Antibody variants against a UPF0250 protein

The target was the UPF0250 protein HMPREF9952_0191 from Haemophilus pittmaniae. Its binding site spanned helices, strands and adjoining loops, and the binder was an antibody Fv. Every structure and binding effect here was computed, not measured.

Target sequence: MATQQDYEKLKELMEFPTQLTFKVAGVNRENLAQDLISVVQRYVPGDYIPKEKRSSKGSYNSVSIDVLVNNFEQVETLYKELAKVDGVKMVI

Starting antibody: VH: EVQLQQSGAELVRPGALVKLSCKASGFTHVQYQIHWVKQRPEQGLEWIGRILPYFDIKIYDPKFQGKASITADTSSNTAYLQLSSLTSEDTAVYYCARDINGSADDYGFYWGQGTSVTVSS VL: DIQMTQSPASLSVSVGETVTITCRASENIYNDLAWYQQKQGKSPQLLVYAASNLEDGVPSRFSGSGSGTQYSLKINSLQSEDFGNYYCQHEGYDLLITFGGGTKLEIK

In silico complex, binder last:
């Protein structure tokens, strides 16, 4: 996770608000995308349309959510909280 | 414009360990990723893994688990590839690469110049 | 697991000909595919991203197309600087990256 030094460096290099994409690999289960959107909405209110890519043969689906984030703390929080959703294997 | 500068060529003995570096200069993005790719002489490209440095998020191809370790130092914008227990199969050029910046639909790599690793008995 | 098959493995053609290189996936890959050119002794260079978007600075004789399970890179009116190796790249649902096996494009 980023440190205070890393945060200060990012402030010099990035402007907020900015559009970021969170890409999630998770198990092929009902409501995965809906559960992910609920997490995003808790911390960055808004309407979201996820991009889902479903495997016909595998155990995983990919869900991408575009989020207009207002600061670095929201980014850190989203990575942390999206990773906690049941069935999520990785968030990038 | 982001540029990737890789460390110099390595000549190492079997069983040793080597650590390669990849410094990103220019603009960086909070979600930027560094990938590592192996190319043996006269052969194709093999993806080793990726890291999101600011979050220390790592993904490896299963073939390289136990062989490769990817790390990063965000204060210097440098990613590292460590290879352990070297054998002749590890003789290759190792590239670092980054994703292009853009929307969720923009995929592709911009590549560093490569680092040659030669494992000689 | 998504399996990627790139064909042909090699191709011997003359300057001025039109070439098509294909990557086939075992299931839908949602246009998550890029094409690279690698000349001898050089790093790979991005040609096409997201299946069909031509990278800035790449000559318009290159084009990418396809959807679903089959994708192609086409080179119209091949030039001498186009000889080299070509690779497709895919990102899977598990967020692993896979390269196609490559196509060596040689002068006839």
């Amino acid at each position: 996770m980023a440190t205070q030094q890393d945060y200060e460096k990012l402030k010099e290099l990035m402007e907020f608000p900015t559009q970021l994409t969170f890409k999630v690999a998770g198990v092929n289960r009902e409501n995965l995308a809906q559960d992910l959107i609920s997490v995003v909405q808790r911390y960055v209110p808004g309407d979201y349309i996820p991009k889902e890519k479903r495997s016909s043969k595998g155990s995983y689906n990919s869900v991408s959510i575009d989020v207009l984030v207002n600061n670095f703390e929201q980014v850190e929080t989203l990575y942390k909280e999206l990773a906690k959703v049941d069935g999520v294997k990785m968030v990038i | 414009e982001v540029q990737l500068q890789q460390s110099g060529a390595e000549l190492v003995r079997p069983g040793a360990l080597v650590k390669l570096s990849c410094k990103a200069s220019g603009f960086t993005h909070v979600q930027y990723q560094i990938h590592w790719v192996k190319q043996r002489p006269e052969q194709g490209l093999e993806w080793i893994g990726r890291i999101l440095p600011y979050f220390d998020i790592k993904i490896y191809d299963p073939k390289f688990q136990g062989k490769a370790s990817i790390t990063a130092d965000t204060s210097s914008n440098t990613a590292y590839l460590q290879l352990s227990s070297l054998t002749s199969e590890d003789t290759a050029v190792y590239y670092c690469a980054r994703d292009i910046n853009g929307s969720a639909d923009d995929y592709g790599f911009y590549w560093g110049q490569g680092t040659s690793v030669t494992v000689s008995s | 697991d998504i399996q990627m098959t790139q064909s042909p493995a090699s191709l011997s053609v003359s300057v001025g000909e039109t070439v098509t290189i294909t990557c086939r996936a075992s299931e839908n890959i949602y246009n998550d595919l890029a094409w690279y050119q690698q000349k001898q002794g050089k790093s790979p260079q991005l040609l096409v991203y997201a299946a069909s978007n031509l990278e800035d600075g790449v000559p318009s004789r290159f084009s990418g197309s396809g959807s679903g399970t089959q994708y192609s890179l086409k080179i119209n009116s091949l030039q001498s600087e186009d000889f080299g190796n070509y690779y497709c790249q895919h990102e899977g649902y598990d967020l692993l990256i896979t390269f196609g096996g490559g196509t060596k494009l040689e002068i006839k």

Numbering runs sequentially along each chain. Antibody residues are marked HC or LC, for heavy or light chain; unmarked residues are the target's. Each variant was built on and compared with the baseline, the best design so far.

Variant 1 combined F to A at HC position 55 with Y to R at LC position 93. The phenylalanine had packed against M1, F72, V75, E76 and Y79; the tyrosine had touched K53, R54, S55 and Y60, hydrogen bonding to the R54 backbone. The predicted effect was neutral. Alanine kept only Y79, while arginine preserved the packing, reached N61 and hydrogen bonded to S62. Those gains may have offset its like charge beside K53.

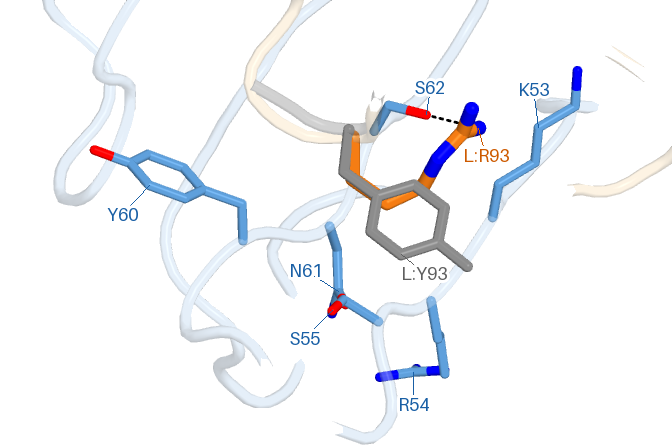
LC Y to R at position 93, with the old side chain gray, the new one orange, and target residues including K53 and S62 blue. Each close-up shows one of several predicted models, with close polar atoms joined by dashes; the discussion ignores those that don't recur across predictions.

Variant 2 paired L to F at HC position 52, which touched Y79 and I92, with Y to T at LC position 93, beside K53. Predicted affinity stayed about level. Phenylalanine kept both partners, and threonine packed against K53, N61 and S62 and hydrogen bonded to the Y60 backbone. Elsewhere, HC D105 lost its salt bridge to K51. Gains and losses perhaps balanced.

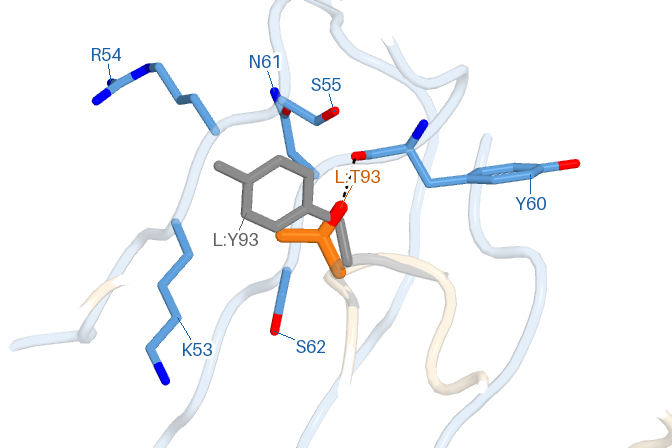
LC Y to T at position 93, near K53, Y60, N61 and S62.

Variant 3 carried T to V at HC position 28, which grazed L13, and A to S at HC position 104, which rested against T21. The pair was expected neither to help nor to hurt. Valine found no lasting partner and serine only brushed its neighbours, suggesting that little was at stake.

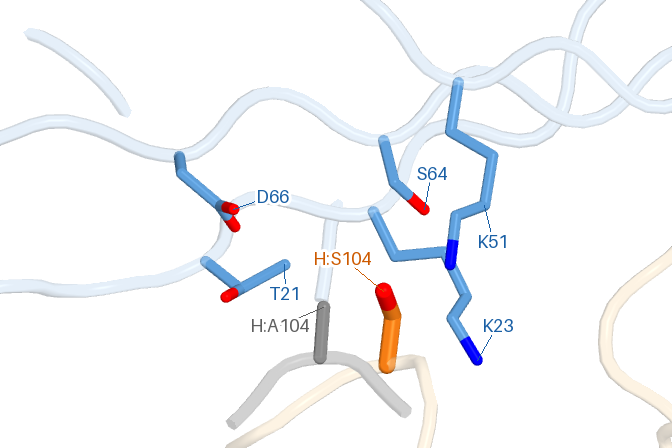
HC A to S at position 104, near T21, K23 and K51.

Variant 4 introduced I to F at HC position 57, against Y79, and Y to D at LC position 93, along K53, R54, S55 and Y60. Predicted affinity decreased, and the baseline stood. Phenylalanine added I92, but aspartate kept only a hydrogen bond to the S55 backbone. Lost packing at LC 93 was a plausible cost, though neither replacement was tried alone.

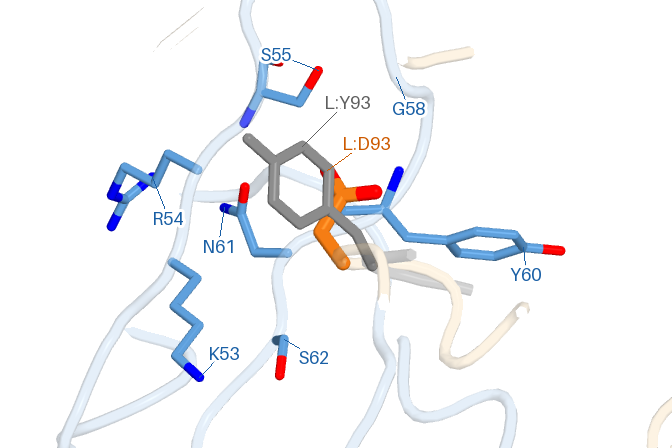
LC Y to D at position 93, near K53, S55 and Y60.

Variant 5 made the replacements F to S at HC position 55 and I to P at HC position 57. Both original residues touched Y79, with the phenylalanine also covering its helical neighbours. This was predicted to impair binding. Neither new residue held a steady contact, and HC V30 left L20. Uncovering Y79 or bending the loop with proline could have been responsible.

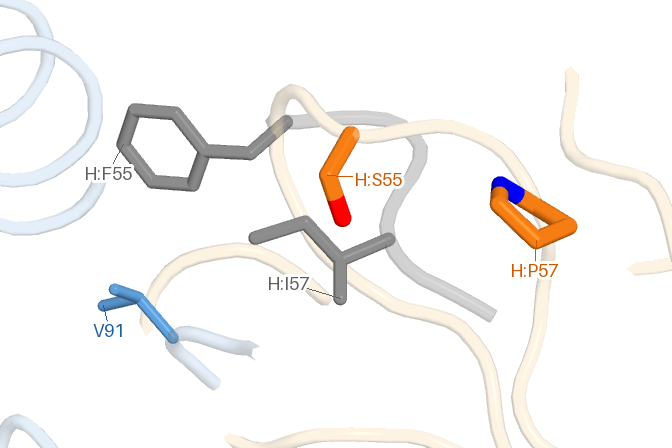
HC F to S at position 55 and I to P at position 57, with target V91 and the old binder laid onto the new pose.

Variant 6 changed R to Y at HC position 50, against I92, and I to L at HC position 59, against M90. The predicted effect was negative. Both new residues kept those partners, and HC A104 even gained contacts with S64 and D66, so the contacts did not explain the decline.

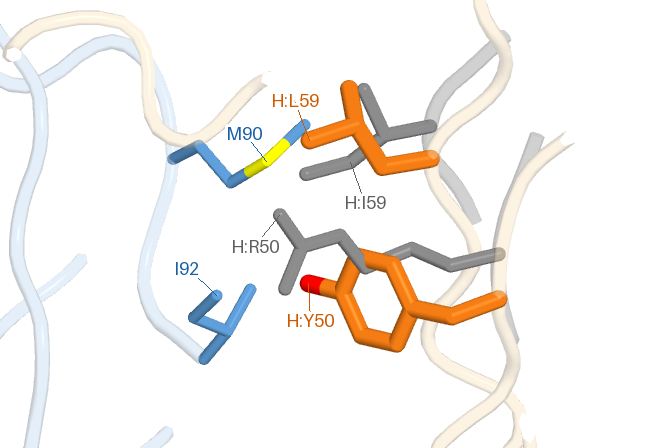
HC R to Y at position 50 and I to L at position 59, near M90 and I92.

Variant 7 was G to R at HC position 102, where glycine had no steady target contact. Predicted affinity was essentially unchanged. Arginine found no partner either, probably leaving its charge with little influence.

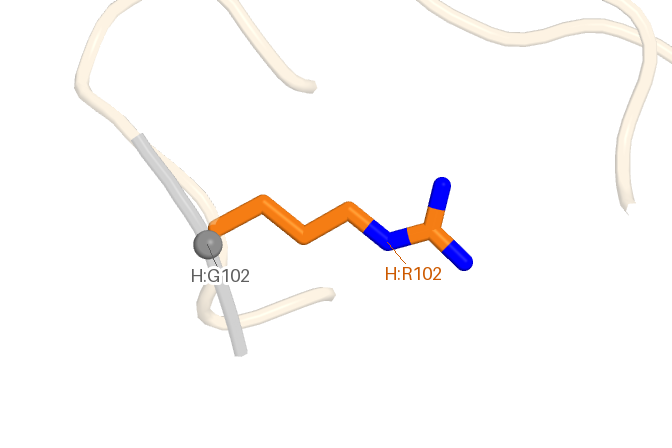
HC G to R at position 102, with no target residue close enough to draw.

Variant 8 isolated F to S at HC position 55, removing the ring that touched M1, F72, V75, E76 and Y79. The predicted effect was negligible. Serine retained Y79, and HC Y54 gained packing against A2 and D6. The ring thus seemed dispensable, implicating the proline in variant 5, alone or together with serine.

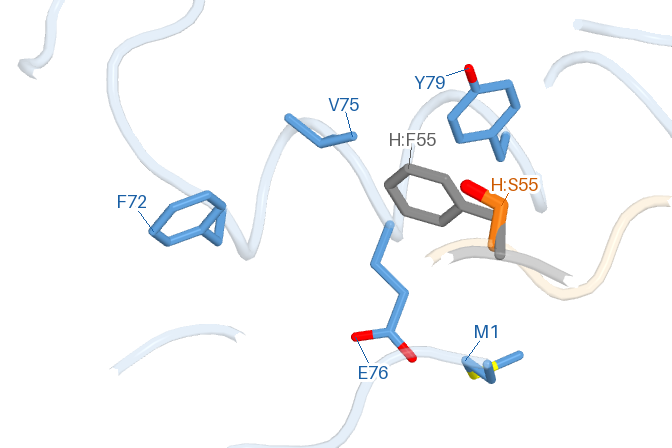
HC F to S at position 55, near M1, F72, V75, E76 and Y79.

Variant 9 combined Y to V at HC position 107 with Y to W at LC position 93. The first tyrosine had hydrogen bonded to K53, and the second had packed against it. No clear change in binding was predicted. Valine lost contact, while tryptophan spread across K53, S55, Y60, N61 and S62, possibly compensating.

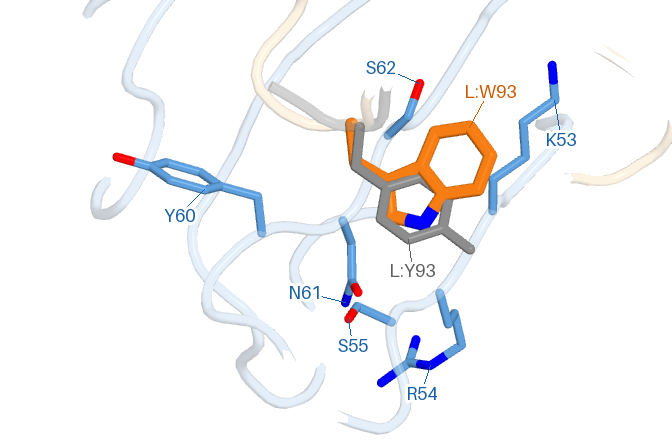
LC Y to W at position 93, near K53, S55, Y60, N61 and S62.

Variant 10 was Y to W at LC position 30, where tyrosine packed against K53 and hydrogen bonded to the R54 backbone. Predicted affinity held steady. Tryptophan kept the packing without the bond, suggesting that an aromatic face against the lysine was sufficient.

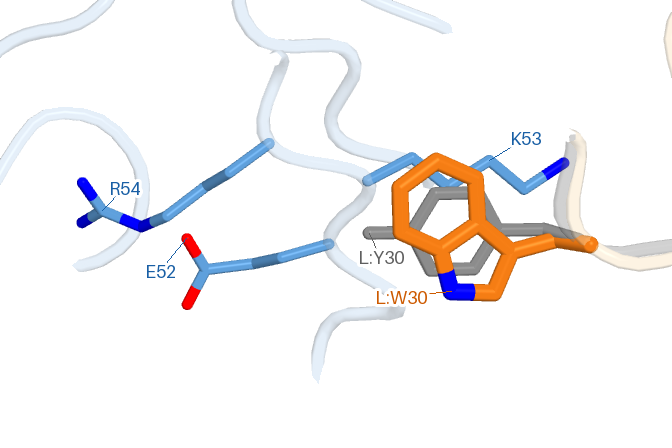
LC Y to W at position 30, near E52, K53 and R54.

Variant 11 was D to E at HC position 56, which had no lasting partner. This was expected to make little difference. The longer side chain touched M1 and hydrogen bonded to its backbone, but a chain end is often mobile and may have offered little grip.

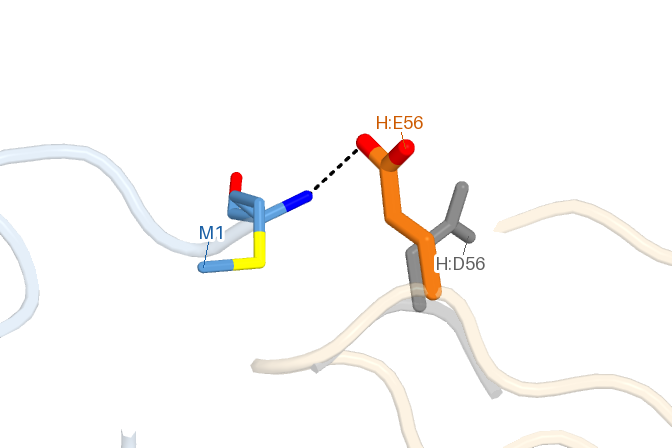
HC D to E at position 56, near M1.

Variant 12 was Y to F at LC position 93, removing the hydroxyl from the ring that lay along K53, R54, S55 and Y60. Predicted affinity increased, and this became the baseline. Phenylalanine gave up the R54 hydrogen bond but kept all that packing and added N61 and S62, while LC E27 gained S55. The less polar ring may have settled more snugly. Arginine and tryptophan had reached similar partners without a net gain, though each came with a second replacement.

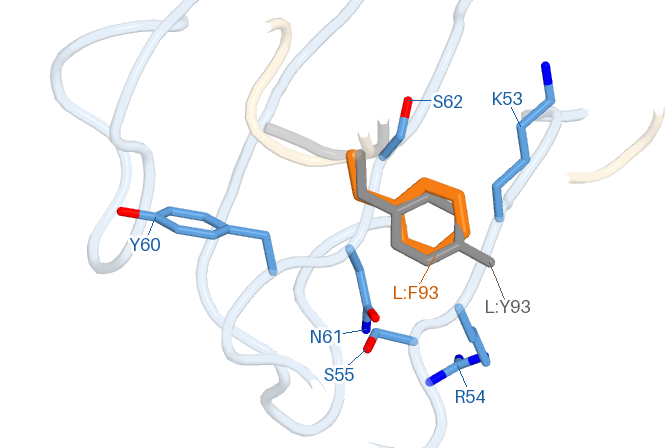
LC Y to F at position 93, near K53, R54, S55, Y60, N61 and S62.

Variant 13 was S to P at HC position 103, where serine only skimmed T21. The predicted effect was neutral. Proline packed against T21, K23 and I92, and its backbone hydrogen bonded to K23. Why these additions brought no benefit was unclear.

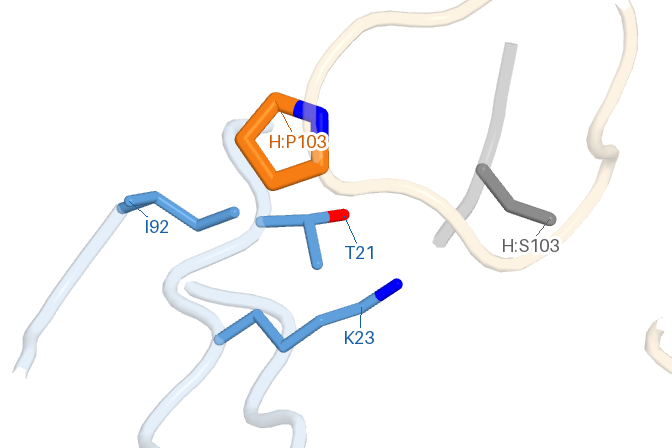
HC S to P at position 103, near T21, K23 and I92, with the old binder laid onto the new pose.

Variant 14 reversed a charge with D to K at HC position 106, which made no steady target contact. Predicted affinity barely moved. Lysine also stayed clear, presumably too distant for its charge to matter.

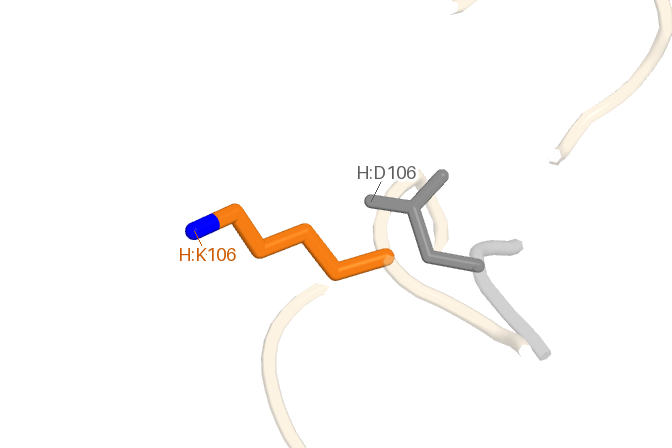
HC D to K at position 106, with no target residue close enough to draw.

Variant 15 joined Y to I at HC position 32 with G to R at HC position 102; neither original residue had a steady target partner. The pair was predicted to improve binding and became the baseline. Neither new residue engaged the target, but HC T28, HC H29 and HC V30 gained packing against L13, M14 and V75, respectively. HC V30 lost L20, HC F55 lost F72, and LC E27 no longer packed against S55. Because arginine alone had been neutral on the earlier baseline, isoleucine or the combination may have repositioned the first heavy-chain binding loop.

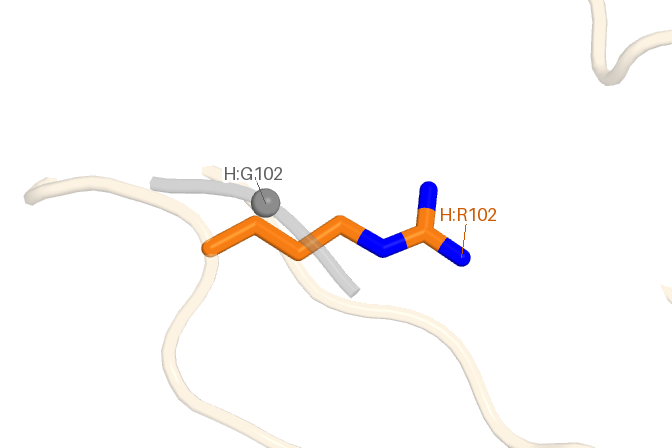
HC G to R at position 102, with no target residue near enough to show.

The best design was variant 15, which carried LC F93, HC I32 and HC R102 and had higher predicted affinity than the starting antibody.

Final antibody: VH: EVQLQQSGAELVRPGALVKLSCKASGFTHVQIQIHWVKQRPEQGLEWIGRILPYFDIKIYDPKFQGKASITADTSSNTAYLQLSSLTSEDTAVYYCARDINRSADDYGFYWGQGTSVTVSS VL: DIQMTQSPASLSVSVGETVTITCRASENIYNDLAWYQQKQGKSPQLLVYAASNLEDGVPSRFSGSGSGTQYSLKINSLQSEDFGNYYCQHEGFDLLITFGGGTKLEIK

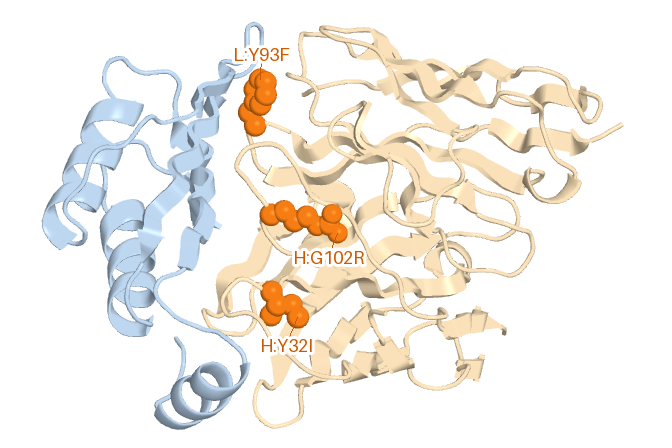
The final complex, with the target pale blue, the binder pale orange and the changed side chains as orange spheres.

Overall, the predictions favored broad packing along K53 and its neighbours, best supplied by phenylalanine at LC 93, with an aromatic residue at LC 30 alongside. The final model also placed acidic LC E91, HC D105 and LC D32 against K23, K51 and K53, respectively. Nonpolar HC V30 covered the helices, while HC L52, HC I57, HC I59 and LC L95 shared Y79, M90 and I92. HC I32 with HC R102 appeared to help indirectly, and HC 55 tolerated small side chains.

The predictions disfavored three combinations: HC F57 with LC D93, HC S55 with HC P57, and HC Y50 with HC L59. Keeping the original residues at HC 50, 57 and 59 therefore looked safest, and extra contacts alone did not reliably raise predicted affinity.